# Antibody variants against toxin CcdB

This site on toxin CcdB from Rhodobacterales poses a mixed chemical problem. Its strands expose nonpolar leucine, valine and proline side chains alongside acidic and basic groups, with a glycine-rich loop and helical segments nearby. An antibody Fv has to cover the oily surface while compensating any polar group that it cuts off from water.

None of these antibodies has been made or assayed, and all structures and binding effects are predictions.

Target sequence: MTQATIHRLHGGGELVCRIQTDLGIETPYILCAPILPRSDWGALVPKLHIPFHLDDRPHVILMSQMVALPAAQIGPAIGDASACRDDIVAAVDLLVSGF

Starting Fv: VH: EVQLVESGGGLVQPGGSLRLSCAASGFTFSRYGMNWVRQAPGKGLEWVGEILRESSGYTTHYAESVKGRFTISRDDSKNSLYLQMNSLKTEDTAVYYCARFDRSLFNFFKDPHYSDPWGQGTTVTVSS VL: DIVMTQTPLSLSVTPGQPASISCKSSQSVLNFLGRNKLNWVLQKPGQSPQRLIYEASKRFSGVPDRFSGSGSGTDFTLKISRVEAEDVGVYYCMQLFGLPTFGQGTKLEIK

Predicted structure:
Amino acid sequence: MTQATIHRLHGGGELVCRIQTDLGIETPYILCAPILPRSDWGALVPKLHIPFHLDDRPHVILMSQMVALPAAQIGPAIGDASACRDDIVAAVDLLVSGF
Amino acid sequence: EVQLVESGGGLVQPGGSLRLSCAASGFTFSRYGMNWVRQAPGKGLEWVGEILRESSGYTTHYAESVKGRFTISRDDSKNSLYLQMNSLKTEDTAVYYCARFDRSLFNFFKDPHYSDPWGQGTTVTVSS
Amino acid sequence: DIVMTQTPLSLSVTPGQPASISCKSSQSVLNFLGRNKLNWVLQKPGQSPQRLIYEASKRFSGVPDRFSGSGSGTDFTLKISRVEAEDVGVYYCMQLFGLPTFGQGTKLEIK
Repeated sequence: MTQATIHRLHGGGELVCRIQTDLGIETPYILCAPILPRSDWGALVPKLHIPFHLDDRPHVILMSQMVALPAAQIGPAIGDASACRDDIVAAVDLLVSGF
Repeated sequence: EVQLVESGGGLVQPGGSLRLSCAASGFTFSRYGMNWVRQAPGKGLEWVGEILRESSGYTTHYAESVKGRFTISRDDSKNSLYLQMNSLKTEDTAVYYCARFDRSLFNFFKDPHYSDPWGQGTTVTVSS
Repeated sequence: DIVMTQTPLSLSVTPGQPASISCKSSQSVLNFLGRNKLNWVLQKPGQSPQRLIYEASKRFSGVPDRFSGSGSGTDFTLKISRVEAEDVGVYYCMQLFGLPTFGQGTKLEIK
């Protein structure tokens, strides 16, 4: 898994974006953000909710709802949000440092 | 009013096919996983299968007893859930319920504190 | 598949007396978020099933507080503090940790 890859969780099939970079080591939990179709989410909070398209359909990455998930819960990559990488890093900076 | 209403049950011979429908109203159907549950006469509840919500990719899963014979689909534009039953056996005789519940870790849309709906059921009888 | 085993399978209770139903799962239904994916379902005579309890102990709205759920991991209990005539029916435990499965059911009757 690399940063900004898109996965479905095993079991319920929820979409997540991997936020954690490839550290060169295996970590048992992986920092992720949920993804929803844009139509399923209300007003966007600027810088924390990142709109993008997956398979030509509008979606949103919910950086304010980041969660560490067991690596075994995360299915294979099904997509890529690498075009959002700068926005993802900026959201982490905002959440962590206020900038 | 949140409602689920099943239809399409009936009498069919072994080896036959039926298609059940479930009409949903009173909620945003595309935001919820849907299930089929059956109950043979005088027996307990048996889960038949699920179809996950749009945000979970519409993935389907089936109980082993029906895998390969039953197919679940949905049409979110029509607020409808379907169960296509092929190669029916006498042991498939049951009341079939549609129900709104899912196994998602994240449920941003669940109406807290309200029991999820079940339909009234539709009867399928498989006999010669 | 996760097998759910209920005891007893049948229960006769004098009105006003307590009732207790046990449910055991073949493997833990406690997820990594600390939530027990265990539900209690009631099917009253001639009616569709309805969920009473989710996450082992949380009541749905409209469910009387005489119903309480407890337990964690593999061992769960539903208690009715004072059984009333409207409580008759079949009670099922159901897990939503894996592919959904039900217990065999416990028939509750008034004697």

Residues are numbered sequentially along each chain, without a standard antibody scheme.

## The glycine loop and neighboring strands

The first design carries heavy-chain L52N/F109Y. In the starting Fv, L52 rests against target G12, and F109 against target L36 and D40. Per the model, the pair probably leaves recognition of the target intact, and the starting Fv remains the current lead. N52 keeps its contact and adds a hydrogen bond to the backbone of target G11, while Y109 loses target L36. The effects may be small or may cancel.

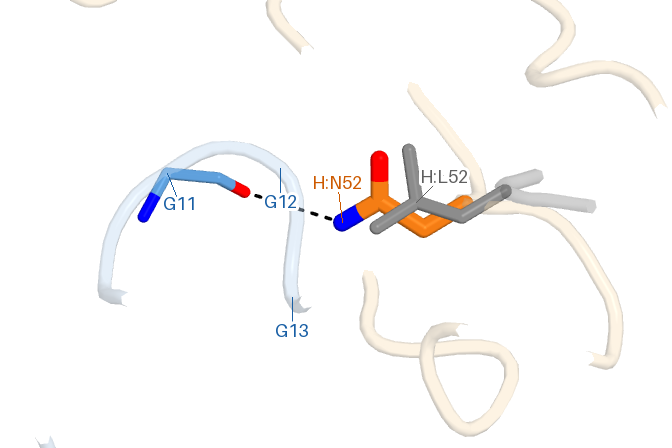
Heavy-chain L52N beside target G11, G12 and G13, with the old side chain gray, the new one orange and target residues blue. In every panel, a dashed line is a polar contact in that particular model; only those that persist from model to model count as bonds in the text.

Heavy-chain S30H/G57R replaces a serine with no steady target contact and a glycine that grazes target R8. Were the antibody to take on both, the expected result would be weaker binding, so the current lead stays. The model cannot place this variant reliably. Repulsion between the new arginine and target R8 is plausible, but neither mutation is isolated.

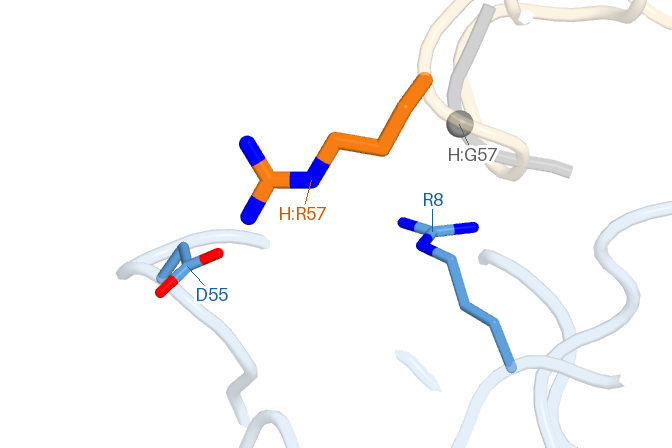
Heavy-chain G57R near target R8 and D55.

Heavy-chain S55Y alters a CDR-H2 serine that lies against target P37. The change is predicted to help binding greatly, and this design becomes the current lead. The tyrosine spreads across target E14, L15, I35, L36 and P37 and hydrogen-bonds to the backbones of L15 and I35, while its own backbone bonds to target R8. Heavy-chain R53 also gains a salt bridge to target D40. The ring probably fills space that serine leaves open and carries a hydroxyl within reach of the target backbone.

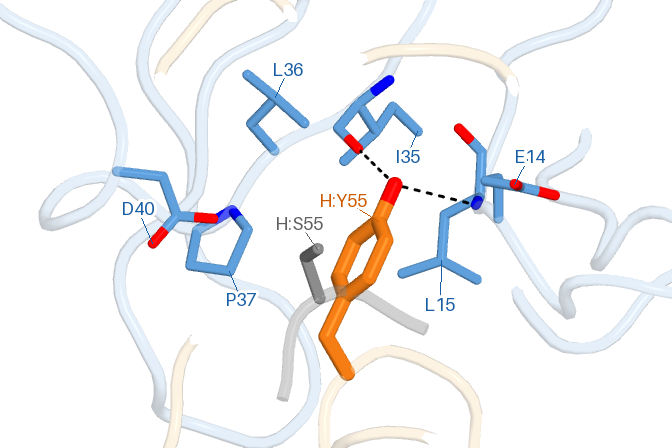
Heavy-chain S55Y among target E14, L15, I35, L36, P37 and D40.

## The CDR-H3 face and its neighbors

In heavy-chain S104E/F109N, the outgoing serine only brushes target E14, and the phenylalanine lies against target D40. The modelled interface is likely better than that of the current lead, and both mutations are carried forward. N109 meets target W41, and light-chain L33 picks up target V67. E104 sits near the like-charged target D40, which would ordinarily be unfavorable, so the contacts do not fully explain the gain.

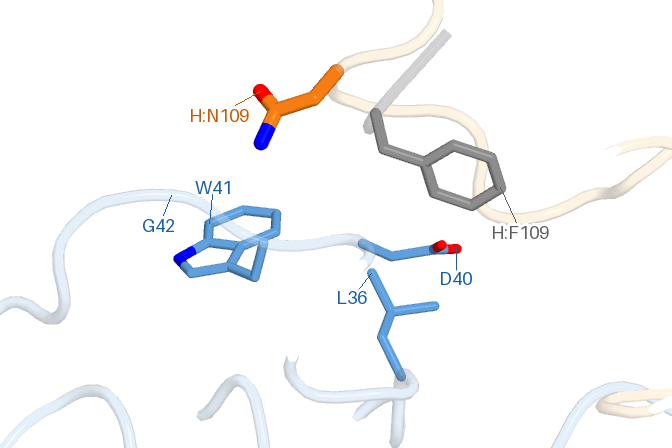
Heavy-chain F109N beside target L36, D40, W41 and G42.

Heavy-chain Y55M/G57N replaces the tyrosine bonded to target L15 and I35, along with the glycine near target R8. According to the model, this probably impairs recognition, and the design is set aside. M55 retains most of the packing but loses target I35 and both side-chain hydrogen bonds, while N57 hardly reaches target R8. The missing hydroxyl is a plausible cause, though the second mutation may contribute.

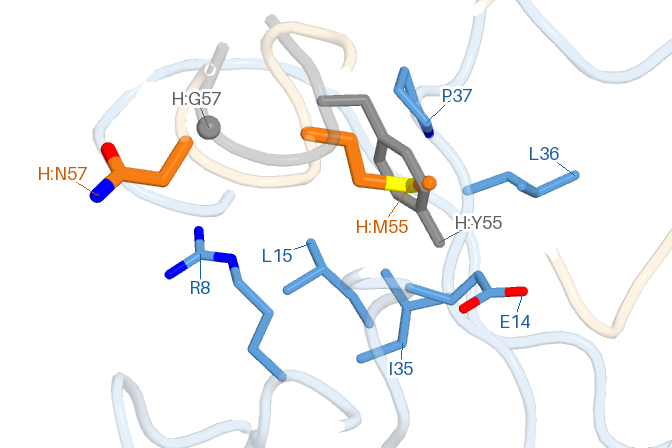
Heavy-chain Y55M/G57N with target R8, E14, L15, I35, L36 and P37.

The next design pairs heavy-chain F108H with light-chain F32T. F108 touches target P34, W41, L62 and Q65, and F32 covers target L69, P70 and Q73. With both adopted, predicted binding would be about the same, so the current lead stands. H108 contacts target L36 and W41, and T32 keeps only target P70. The reduced packing does not explain this tolerance.

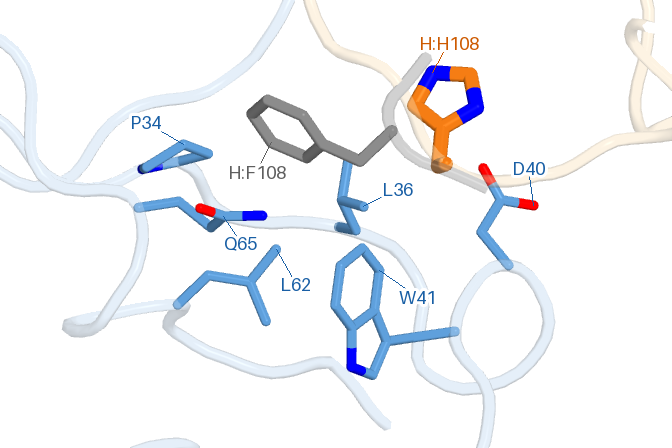
Heavy-chain F108H among target P34, L36, D40, W41, L62 and Q65.

Heavy-chain F106I changes a ring seated against target L9, E14, V16 and P34. The mutation hurts predicted binding severely and is not kept. I106 makes a backbone hydrogen bond to target E14 but none of the ring's packing, and heavy-chain L105 and F108 and light-chain L33 lose contacts too. Hydrophobicity alone seems insufficient: a short, branched side chain probably cannot span this patch as a flat ring does.

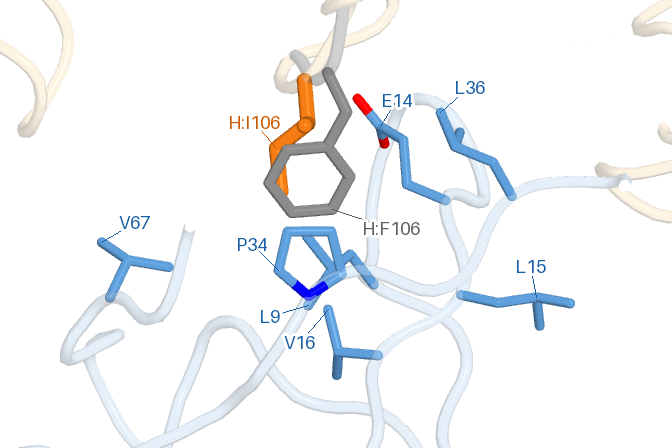
Heavy-chain F106I with target L9, E14, V16, P34 and their neighbors.

Heavy-chain E54Q/F106G removes the same ring and neutralizes a glutamate that forms a salt bridge with target R57. The computed interface is likely far worse than that of the current lead, which is retained. No dependable bound arrangement emerges. Given the isoleucine result, losing the ring could be enough, and the share due to E54Q is unknown.

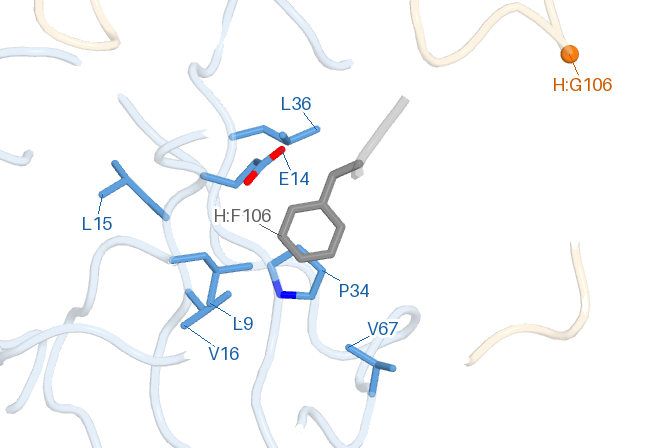
Heavy-chain F106G, laid onto the earlier design's pose, with target L9, E14, V16, P34 and their neighbors.

## CDR-H2 and the interface rim

Heavy-chain L52S shortens the leucine resting on target G12. Per the model, recognition probably stays intact, and the current lead keeps its leucine. S52 makes no lasting target contact, which suggests, in line with the asparagine design, that this packing contributes little.

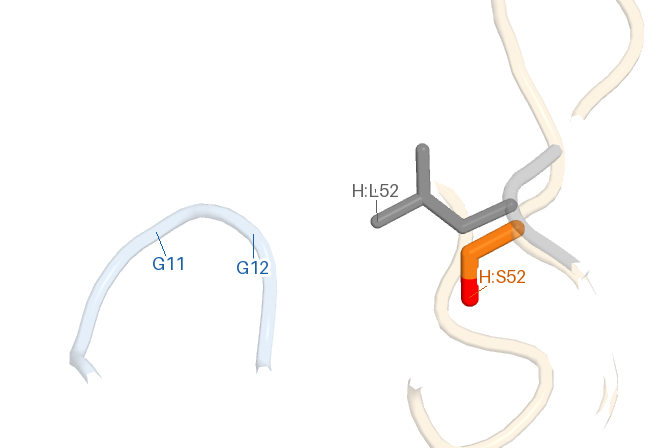
Heavy-chain L52S beside target G11 and G12.

Heavy-chain Y55S returns to serine the residue spanning target E14, L15 and I35 through P37. Were the antibody to adopt it, the predicted result would be a large loss of binding, so tyrosine stays. Serine keeps just target P37 and the backbone hydrogen bond to target R8. That bond survives with methionine too, so tyrosine's advantage probably lies in its side chain.

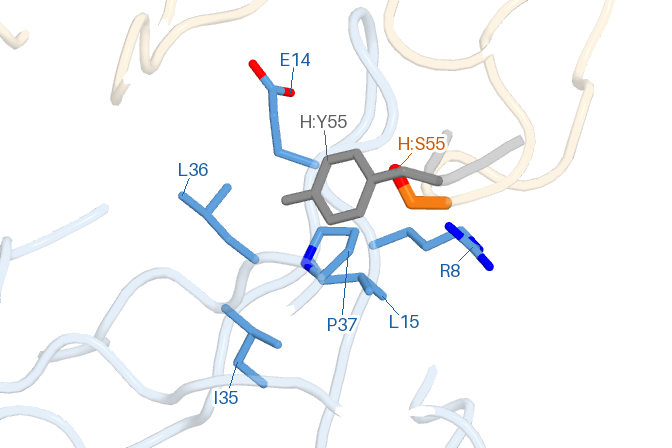
Heavy-chain Y55S with target R8, E14, L15, I35, L36 and P37.

Another design combines heavy-chain R31Q with light-chain F32P. R31 forms a salt bridge with target D40, and F32 lies over target L69, P70 and Q73. The change is computed to help binding, and this design becomes the current lead. Q31 only skims target S39 and D40, P32 retains target L69, and heavy-chain K110 now pairs with target D40. Lysine may suit that acid better, or proline may stiffen CDR-L1, but the two mutations cannot be credited separately.

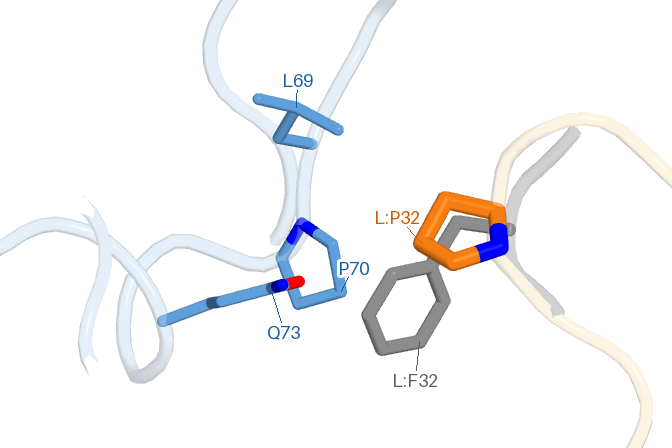
Light-chain F32P beside target L69, P70 and Q73.

In this new background, heavy-chain Y55S again replaces the tyrosine bonded to target L15 and I35. The modelled interface is likely far worse than that of the current lead, and the mutation is dropped. Serine once more holds only target R8 and P37, and heavy-chain K110 loses its salt bridge. The rim mutations apparently cannot substitute for the tyrosine.

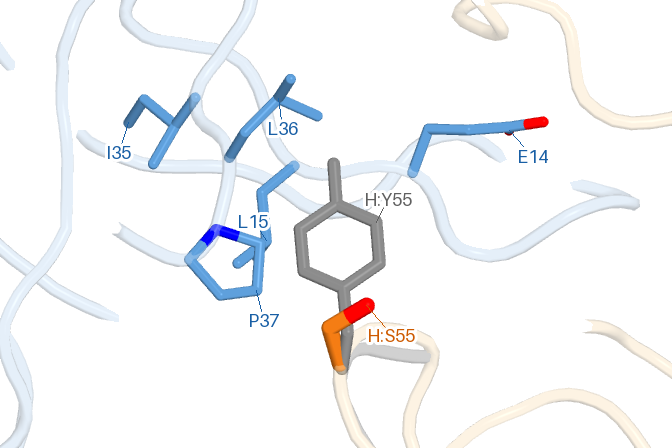
Heavy-chain Y55S with target E14, L15, I35, L36 and P37.

## Around target D40 and R57

Heavy-chain L52Q/R53L changes the leucine on target G12 and the arginine paired with target D40. The model indicates that this probably impairs recognition severely, leaving the current lead in place. The variant has no trustworthy modelled placement. Since heavy-chain position 52 tolerates other polar residues, the lost arginine is the likelier cause.

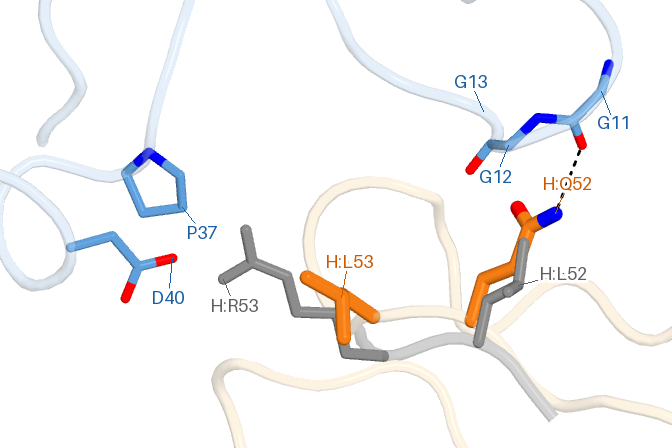
Heavy-chain L52Q/R53L with target G11, G12, G13, P37 and D40.

Heavy-chain R53Y alters only that partner of target D40. With this mutation, expected binding would fall sharply, so arginine is retained. Y53 finds no stable contact, and the bridge from heavy-chain K110 to target D40 also disappears. Bulk and a hydroxyl seem unable to replace the positive charge.

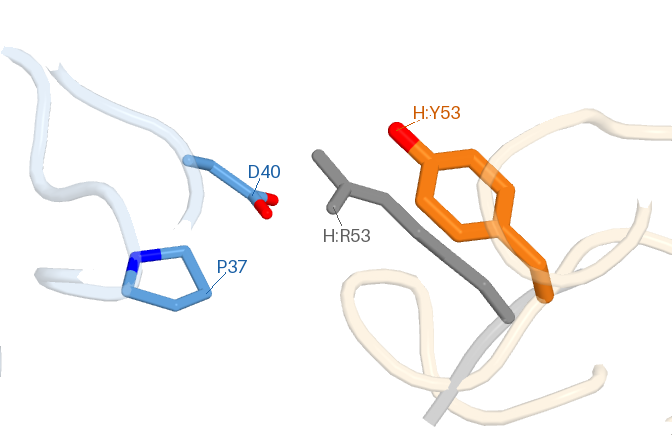
Heavy-chain R53Y near target P37 and D40.

Heavy-chain E54K/Y55G reverses the charge facing target R57 and removes the side chain bonded to target L15 and I35. The change is predicted to hurt binding badly and is not carried forward. The bound geometry is too uncertain to read contacts from. Losing the tyrosine could account for the result, possibly compounded by repulsion between the lysine and target R57.

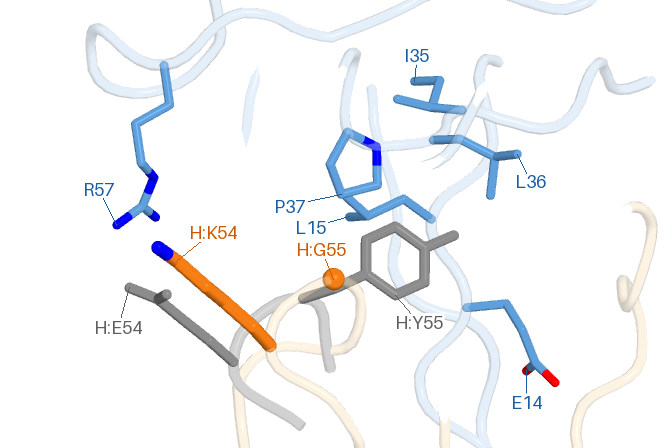
Heavy-chain E54K/Y55G with target E14, L15, I35, L36, P37 and R57.

## The whole interface

The best design overall carries heavy-chain R31Q/S55Y/S104E/F109N and light-chain F32P. Its predicted binding is far better than that of the starting Fv, and its interface is modelled with confidence.

Final Fv: VH: EVQLVESGGGLVQPGGSLRLSCAASGFTFSQYGMNWVRQAPGKGLEWVGEILREYSGYTTHYAESVKGRFTISRDDSKNSLYLQMNSLKTEDTAVYYCARFDRELFNFNKDPHYSDPWGQGTTVTVSS VL: DIVMTQTPLSLSVTPGQPASISCKSSQSVLNPLGRNKLNWVLQKPGQSPQRLIYEASKRFSGVPDRFSGSGSGTDFTLKISRVEAEDVGVYYCMQLFGLPTFGQGTKLEIK

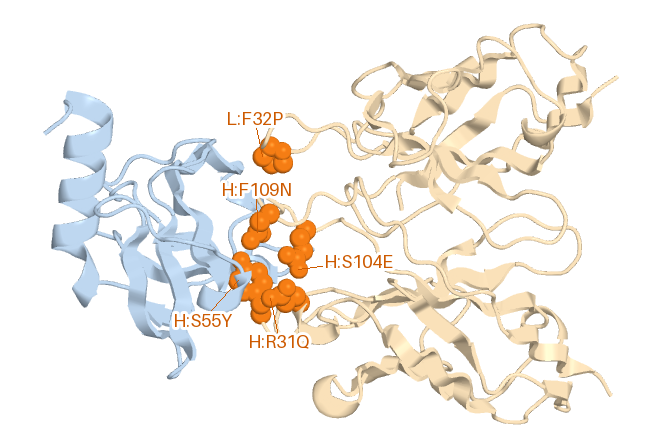
The final complex, with the target pale blue, the antibody pale orange and side chains that differ from the start as orange spheres.

The predictions favor an interface carried by three heavy-chain side chains. Position 55 calls for tyrosine, which combines broad packing with hydrogen bonds to the backbones of target L15 and I35. Position 106 calls for a phenylalanine ring over target L9, E14, V16 and P34, and position 53 for arginine opposite target D40. Heavy-chain K110 and E54 add salt bridges to target D40 and R57 respectively, though neither is varied alone.

The model allows more freedom at heavy-chain 52 and 108 and light-chain 32. It favors heavy-chain S104E/F109N as a pair, and likewise heavy-chain R31Q with light-chain F32P. The changes it argues against most strongly are removing the ring at heavy-chain 55 or 106 and removing the positive charge at heavy-chain 53. Replacing heavy-chain G57 also deserves caution, since both designs that do so are predicted to bind less well, although each carries a second mutation.